# Shaping a nanobody against the SWIRM domain of transcriptional adapter 2

The starting design is a 119-residue nanobody set against the SWIRM domain of *Candida albicans* transcriptional adapter 2.

Target: SKSTTARAPLDISHAADFELLSAEEKQLCATLRILPKPYLAIKNQLMREAVKNNGVLKKKDARQALKIDVNKASKIYEFFVHMGWCSQG

Starting design: EVQLVESGGGLVQPGGSLTLSCAASGSVSGITVMAWYRQAPGKKRELVAGITDIRLPFYMDSVKGRFTISRDNAKNSVYLQMNSLRAEDTAVYYCAALQPRPYGASFYWGQGTLVTVSS

Residues are numbered sequentially along each chain, without an antibody scheme. The binder's Val33 (CDR1), Tyr37 and Leu47 (framework) and Phe107 (CDR3) gather around Val51, on a target helix. In CDR2, Leu56 meets target Leu40, and Phe58 lies against target Asn44 and Arg48. CDR3 also follows the target loop from Gly84 to Ser87.

Structures and outcomes are computed rather than measured, with each effect drawn from a comparison of predicted interfaces. Every mutant carries one swap in the binder and is judged against the template, the best design so far.

## 1. p.Arg101Gly

Replacing Arg101 in CDR3 with glycine leaves computed binding about the same. Either residue only grazes target Gly84, so the long, charged side chain appears to contribute little. The backbone of binder Pro57 gains a hydrogen bond to target Asn44, without evident benefit. The template keeps arginine.

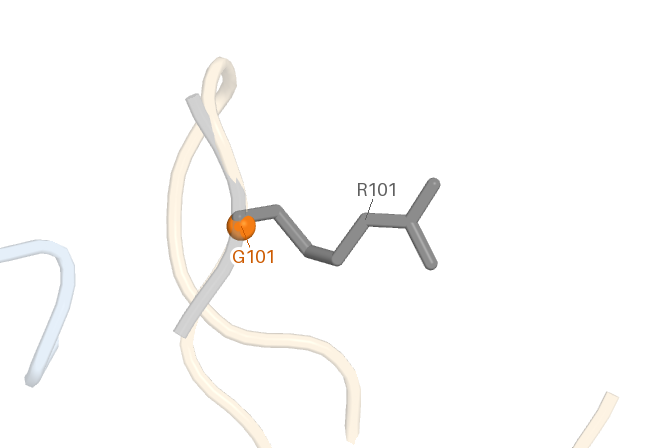
Close-up of p.Arg101Gly, with the old side chain gray and the new residue orange; target residues, blue when shown, are too distant to draw. The close-ups each come from a single predicted structure, whose polar contacts are dashed; the description keeps to bonds found in a majority of the models.

## 2. p.Tyr59Glu

Glutamate in place of CDR2's Tyr59 makes no appreciable difference to predicted binding. Tyrosine brushes target Arg48, whereas glutamate finds no lasting partner, despite a charge that could suit arginine. The bond from binder Pro57 to target Asn44 appears again, but the swap is not adopted.

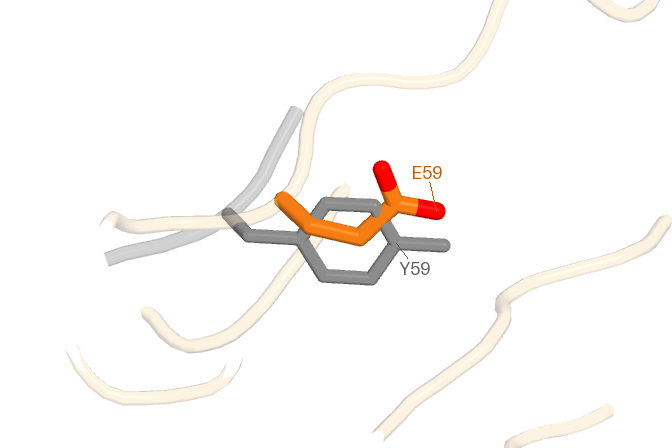
Close-up of p.Tyr59Glu, with no target residue near enough to show.

## 3. p.Phe58Tyr

Swapping Phe58 in CDR2 for tyrosine is predicted to impair binding. Phenylalanine rests against target Asn44 and Arg48, and an added hydroxyl may be hard to accommodate there. The mutant cannot be placed reliably on the target, so this remains conjecture. Phe58 stays.

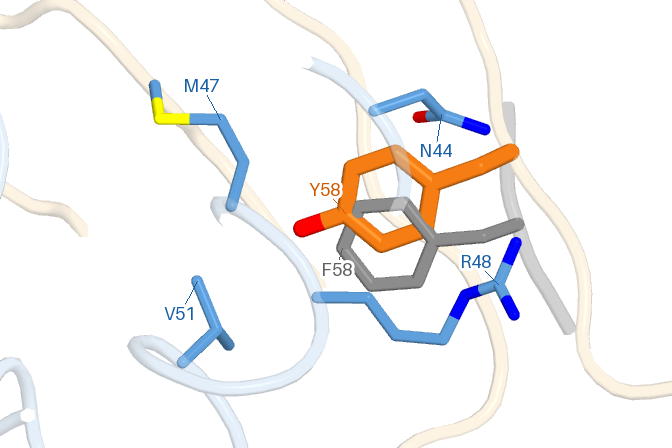
The p.Phe58Tyr swap beside target Asn44, Met47, Arg48 and Val51.

## 4. p.Phe107Thr

Computed binding goes down when Phe107 in CDR3 becomes threonine. The aromatic ring covers target Val51 and Asn54, a surface that a short, polar side chain probably cannot span. The mutant's own contacts are uncertain, and the template retains phenylalanine.

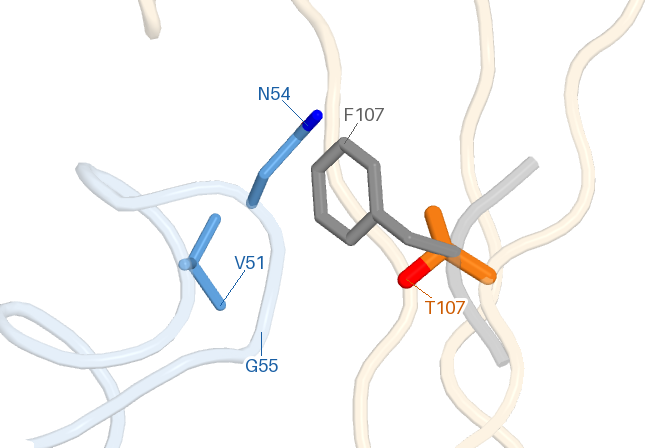
The p.Phe107Thr swap with target Val51, Asn54 and Gly55.

## 5. p.Pro100Tyr

Tyrosine at CDR3 position 100 lowers computed binding. The template's compact proline sits against target Gly84 and Trp85. A large ring may not fit beside this loop, although the mutant's placement is too doubtful to show a clash. The swap is discarded.

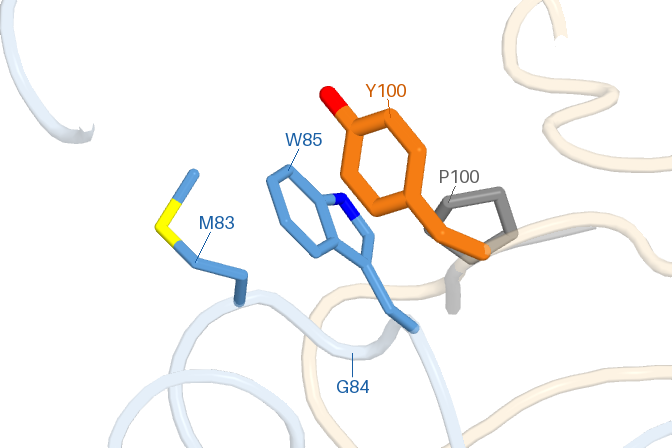
The p.Pro100Tyr swap near target Met83, Gly84 and Trp85.

## 6. p.Leu98Trp

With tryptophan replacing Leu98 in CDR3, computed binding goes down sharply. Leucine makes a nonpolar contact with target Trp85, while the mutant yields no dependable arrangement of the complex. Both side chains are hydrophobic, which points to size or shape as the likely problem. Leucine is retained.

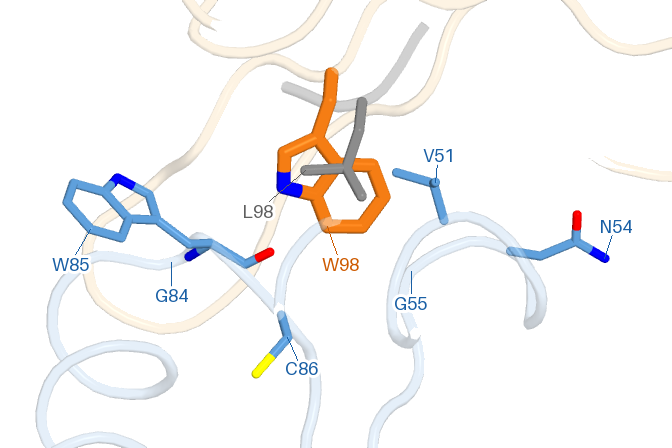
The p.Leu98Trp swap among target Val51, Asn54, Gly55 and Gly84 to Cys86.

## 7. p.Ala105Ser

Changing Ala105 in CDR3 to serine is predicted to impair binding. Alanine nestles against target Cys86 and uses its backbone to hydrogen-bond with target Ser87. A hydroxyl may be too polar or too bulky here, but the mutant's position is too uncertain to tell. The template is unchanged.

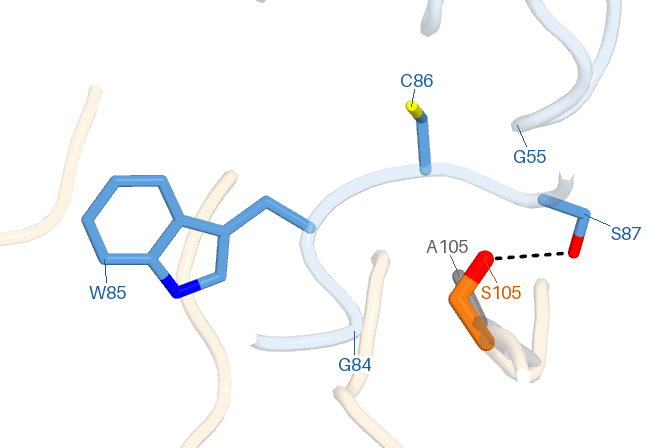
The p.Ala105Ser swap with target Gly55 and Gly84 to Ser87.

## 8. p.Arg101His

Histidine in place of CDR3's Arg101 sends computed binding down. Arginine skims target Gly84, and histidine skims both Gly84 and Met83. Such faint contacts do not explain the loss, and the mutant is set aside.

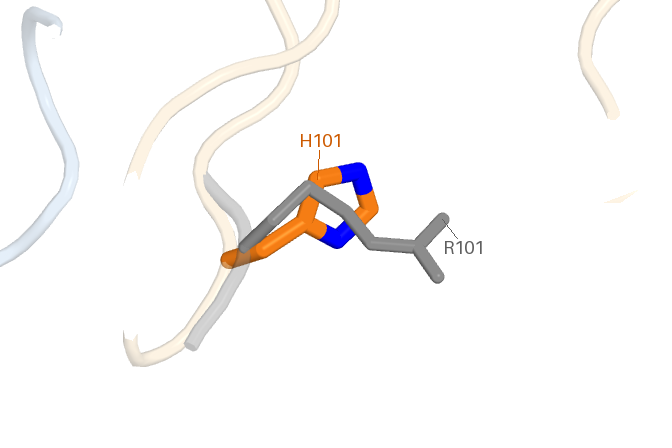
Close-up of p.Arg101His, with no target residue within drawing range.

## 9. p.Pro100Ala

Computed binding goes up greatly when Pro100 in CDR3 becomes alanine. Where proline pressed against target Gly84 and Trp85, alanine only brushes these residues and Met83. The gains lie nearby: binder Leu98 now meets target Val51, and binder Arg101 forms a backbone-to-backbone hydrogen bond with target Gly84.

Proline's ring restricts the backbone, so removing it plausibly lets CDR3 settle more favorably. Tyrosine also removes that restriction yet fares poorly, suggesting that the replacement must be small too. This mutant becomes the template.

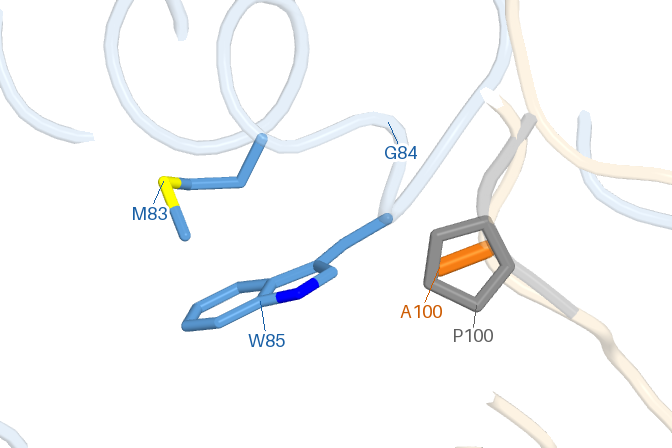
The p.Pro100Ala swap near target Met83, Gly84 and Trp85.

## 10. p.Pro57His

Swapping Pro57 in CDR2 for histidine is predicted to improve binding. A glancing contact with target Asn44 becomes a hydrogen bond from the binder's backbone, and binder Thr52 comes to rest against target Met47. Since proline makes such a bond in mutants 1 and 2 without benefit, the gain may reflect a broader adjustment of CDR2. His57 joins Ala100 in the template.

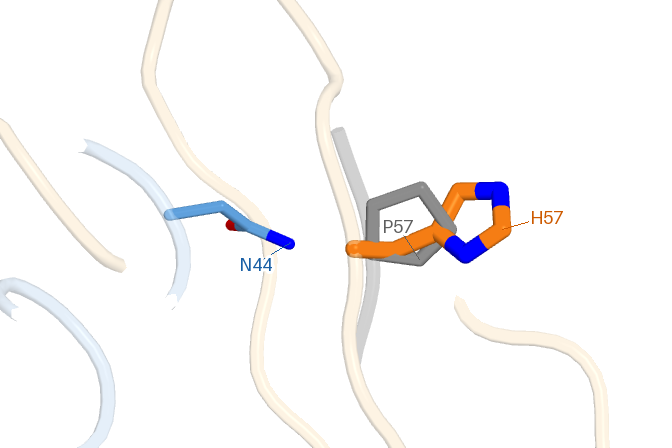
The p.Pro57His swap beside target Asn44.

## 11. p.Leu56Tyr

Computed binding goes down with tyrosine in place of CDR2's Leu56. Both side chains lie against target Leu40 and Asn44, and the mutant even adds a contact between binder Thr32 and target Met47. The contacts give no clear cause, though a flat ring may fit this helical surface less well than branched leucine. Leu56 stays.

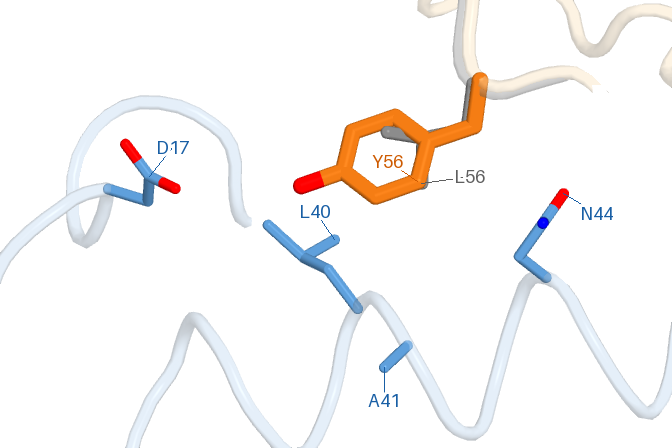
The p.Leu56Tyr swap with target Asp17, Leu40, Ala41 and Asn44.

## 12. p.Leu56Phe

Phenylalanine at the same position is predicted to impair binding severely. It still reaches target Leu40 and Asn44, but the backbone hydrogen bonds from binder His57 to target Asn44 and from binder Arg101 to target Gly84 disappear. Accommodating the ring may shift the whole binder. Both aromatic swaps thus fall short of leucine, which is kept.

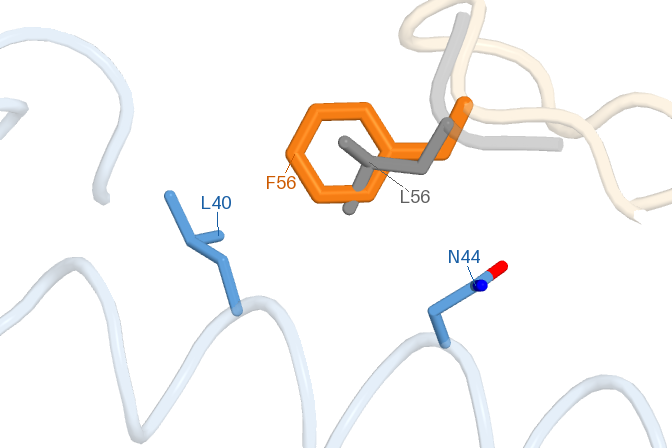
The p.Leu56Phe swap beside target Leu40 and Asn44.

## 13. p.Tyr103Gly

Reducing Tyr103 in CDR3 to glycine leaves computed binding essentially level. Neither residue consistently engages the target, which probably explains why so large a side chain is dispensable. Binder Ala100 gains contact with target Trp85, but the template keeps tyrosine.

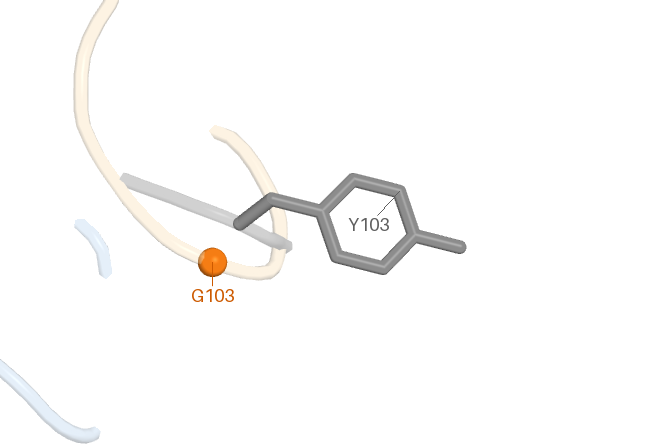
Close-up of p.Tyr103Gly, with no target residue close enough to appear.

## 14. p.His57Lys

Predicted binding holds steady when His57 in CDR2 becomes lysine. Both residues hydrogen-bond to target Asn44 through the binder's backbone. This suggests that the earlier gain owes more to losing proline than to acquiring histidine. His57 remains.

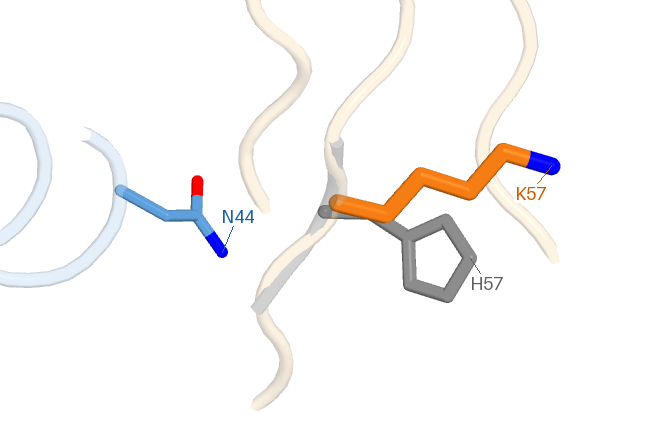
The p.His57Lys swap beside target Asn44.

## 15. p.Ile54Val

Shortening Ile54 in CDR2 to valine brings computed binding down. Isoleucine lightly contacts target Leu20, Leu40 and Lys43. Valine, one carbon smaller, no longer reaches Leu40, although binder Thr32 gains contact with target Trp85. Even a marginal hydrophobic contact may therefore matter, and isoleucine is retained.

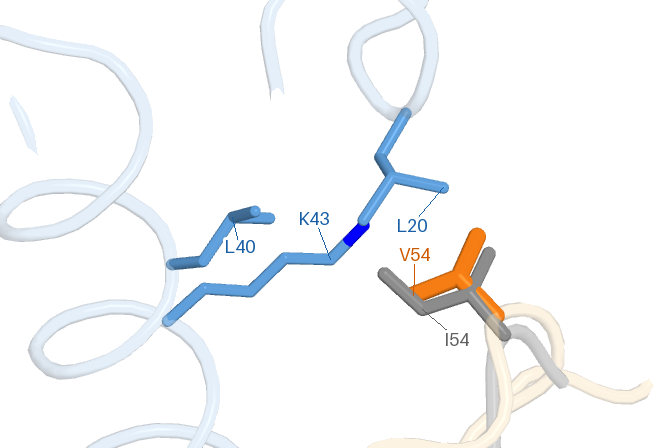
The p.Ile54Val swap with target Leu20, Leu40 and Lys43.

## 16. p.Ala105Val

Valine at CDR3 position 105 is predicted to impair binding greatly. It preserves alanine's interactions with target Cys86 and Ser87 and also reaches Gly55 and Trp85. Binder Thr32 and Ala100 gain contacts with target Trp85 and Gly84, respectively.

However, binder Phe107 loses its hold on target Val51, and the template's backbone hydrogen bonds from Tyr59 to target Arg48 and from Arg101 to target Gly84 vanish. The branched side chain seems to wedge its neighbors out of place. Together with the serine mutant, this suggests little room beyond alanine, which stays.

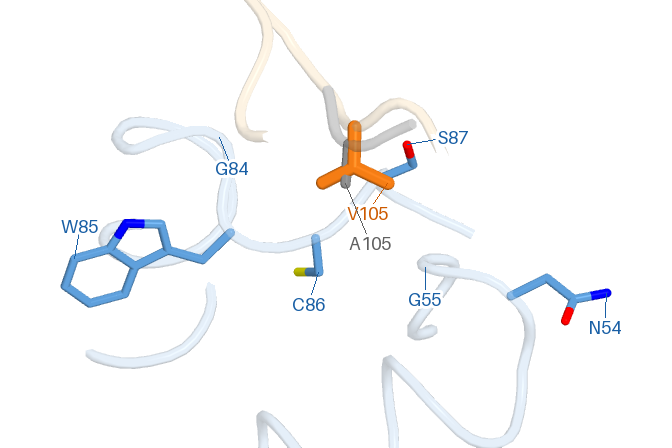
The p.Ala105Val swap among target Asn54, Gly55 and Gly84 to Ser87.

## 17. p.Arg101Gly

On the present template, replacing CDR3's Arg101 with glycine nudges computed binding up slightly. The hydrogen bond to target Gly84 survives, as it needs only backbone atoms, and binder Ala100 settles against target Trp85. The same swap is neutral in the starting design, which lacks that bond, so glycine's flexibility may help only once the loop is anchored. The swap is carried forward.

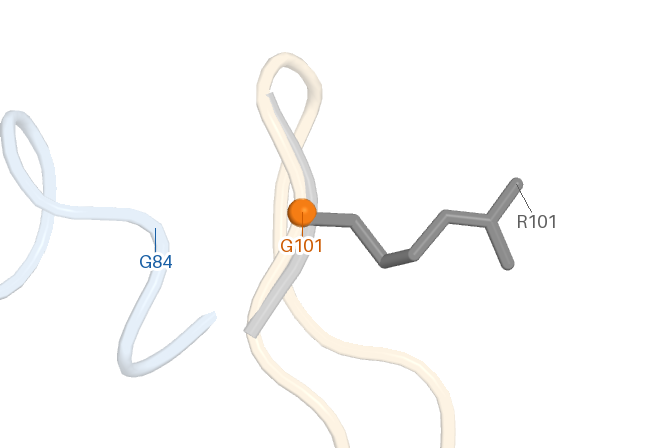
The p.Arg101Gly swap beside target Gly84.

## What this target wants from a binder

The best design combines p.Pro57His, p.Pro100Ala and p.Arg101Gly. Its computed binding is far better than that of the starting design, and its interface is predicted with confidence.

Final design: EVQLVESGGGLVQPGGSLTLSCAASGSVSGITVMAWYRQAPGKKRELVAGITDIRLHFYMDSVKGRFTISRDNAKNSVYLQMNSLRAEDTAVYYCAALQAGPYGASFYWGQGTLVTVSS

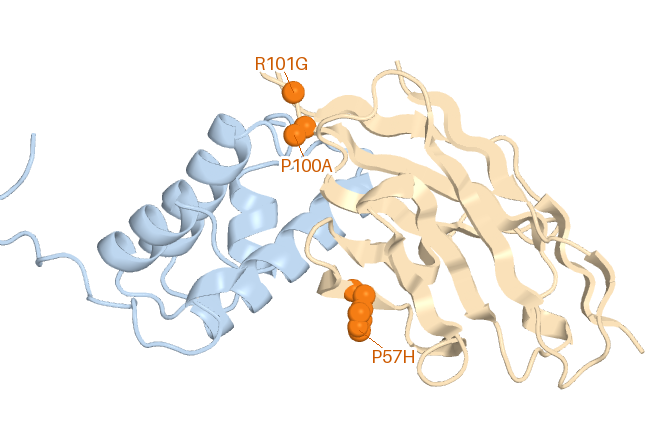
The whole final complex, with the target pale blue, the binder pale orange and the side chains that differ from the start as orange spheres.

The predictions favor a hydrophobic cluster around target Val51, formed by binder Val33, Tyr37, Leu47, Leu98 and Phe107, although the first three are never varied. Along the target's Leu40 to Arg48, they favor aliphatic Ile54 and Leu56 and aromatic Phe58 in the binder. Histidine or lysine serves better than proline at binder position 57.

Beside the target's Gly84 to Ser87 loop, the preference is for small binder residues: Ala100, Ala105 and, marginally, Gly101. Hydrogen bonds from the binder's backbone at positions 57, 59, 101 and 105 secure both parts of the modelled interface.

The predictions argue against aromatic rings at binder positions 56, 98 and 100, a hydroxyl at 58, histidine at 101, enlarging 105, and trimming 54 or 107. They favor side chains that let the backbone settle over those that add contacts at the expense of existing hydrogen bonds.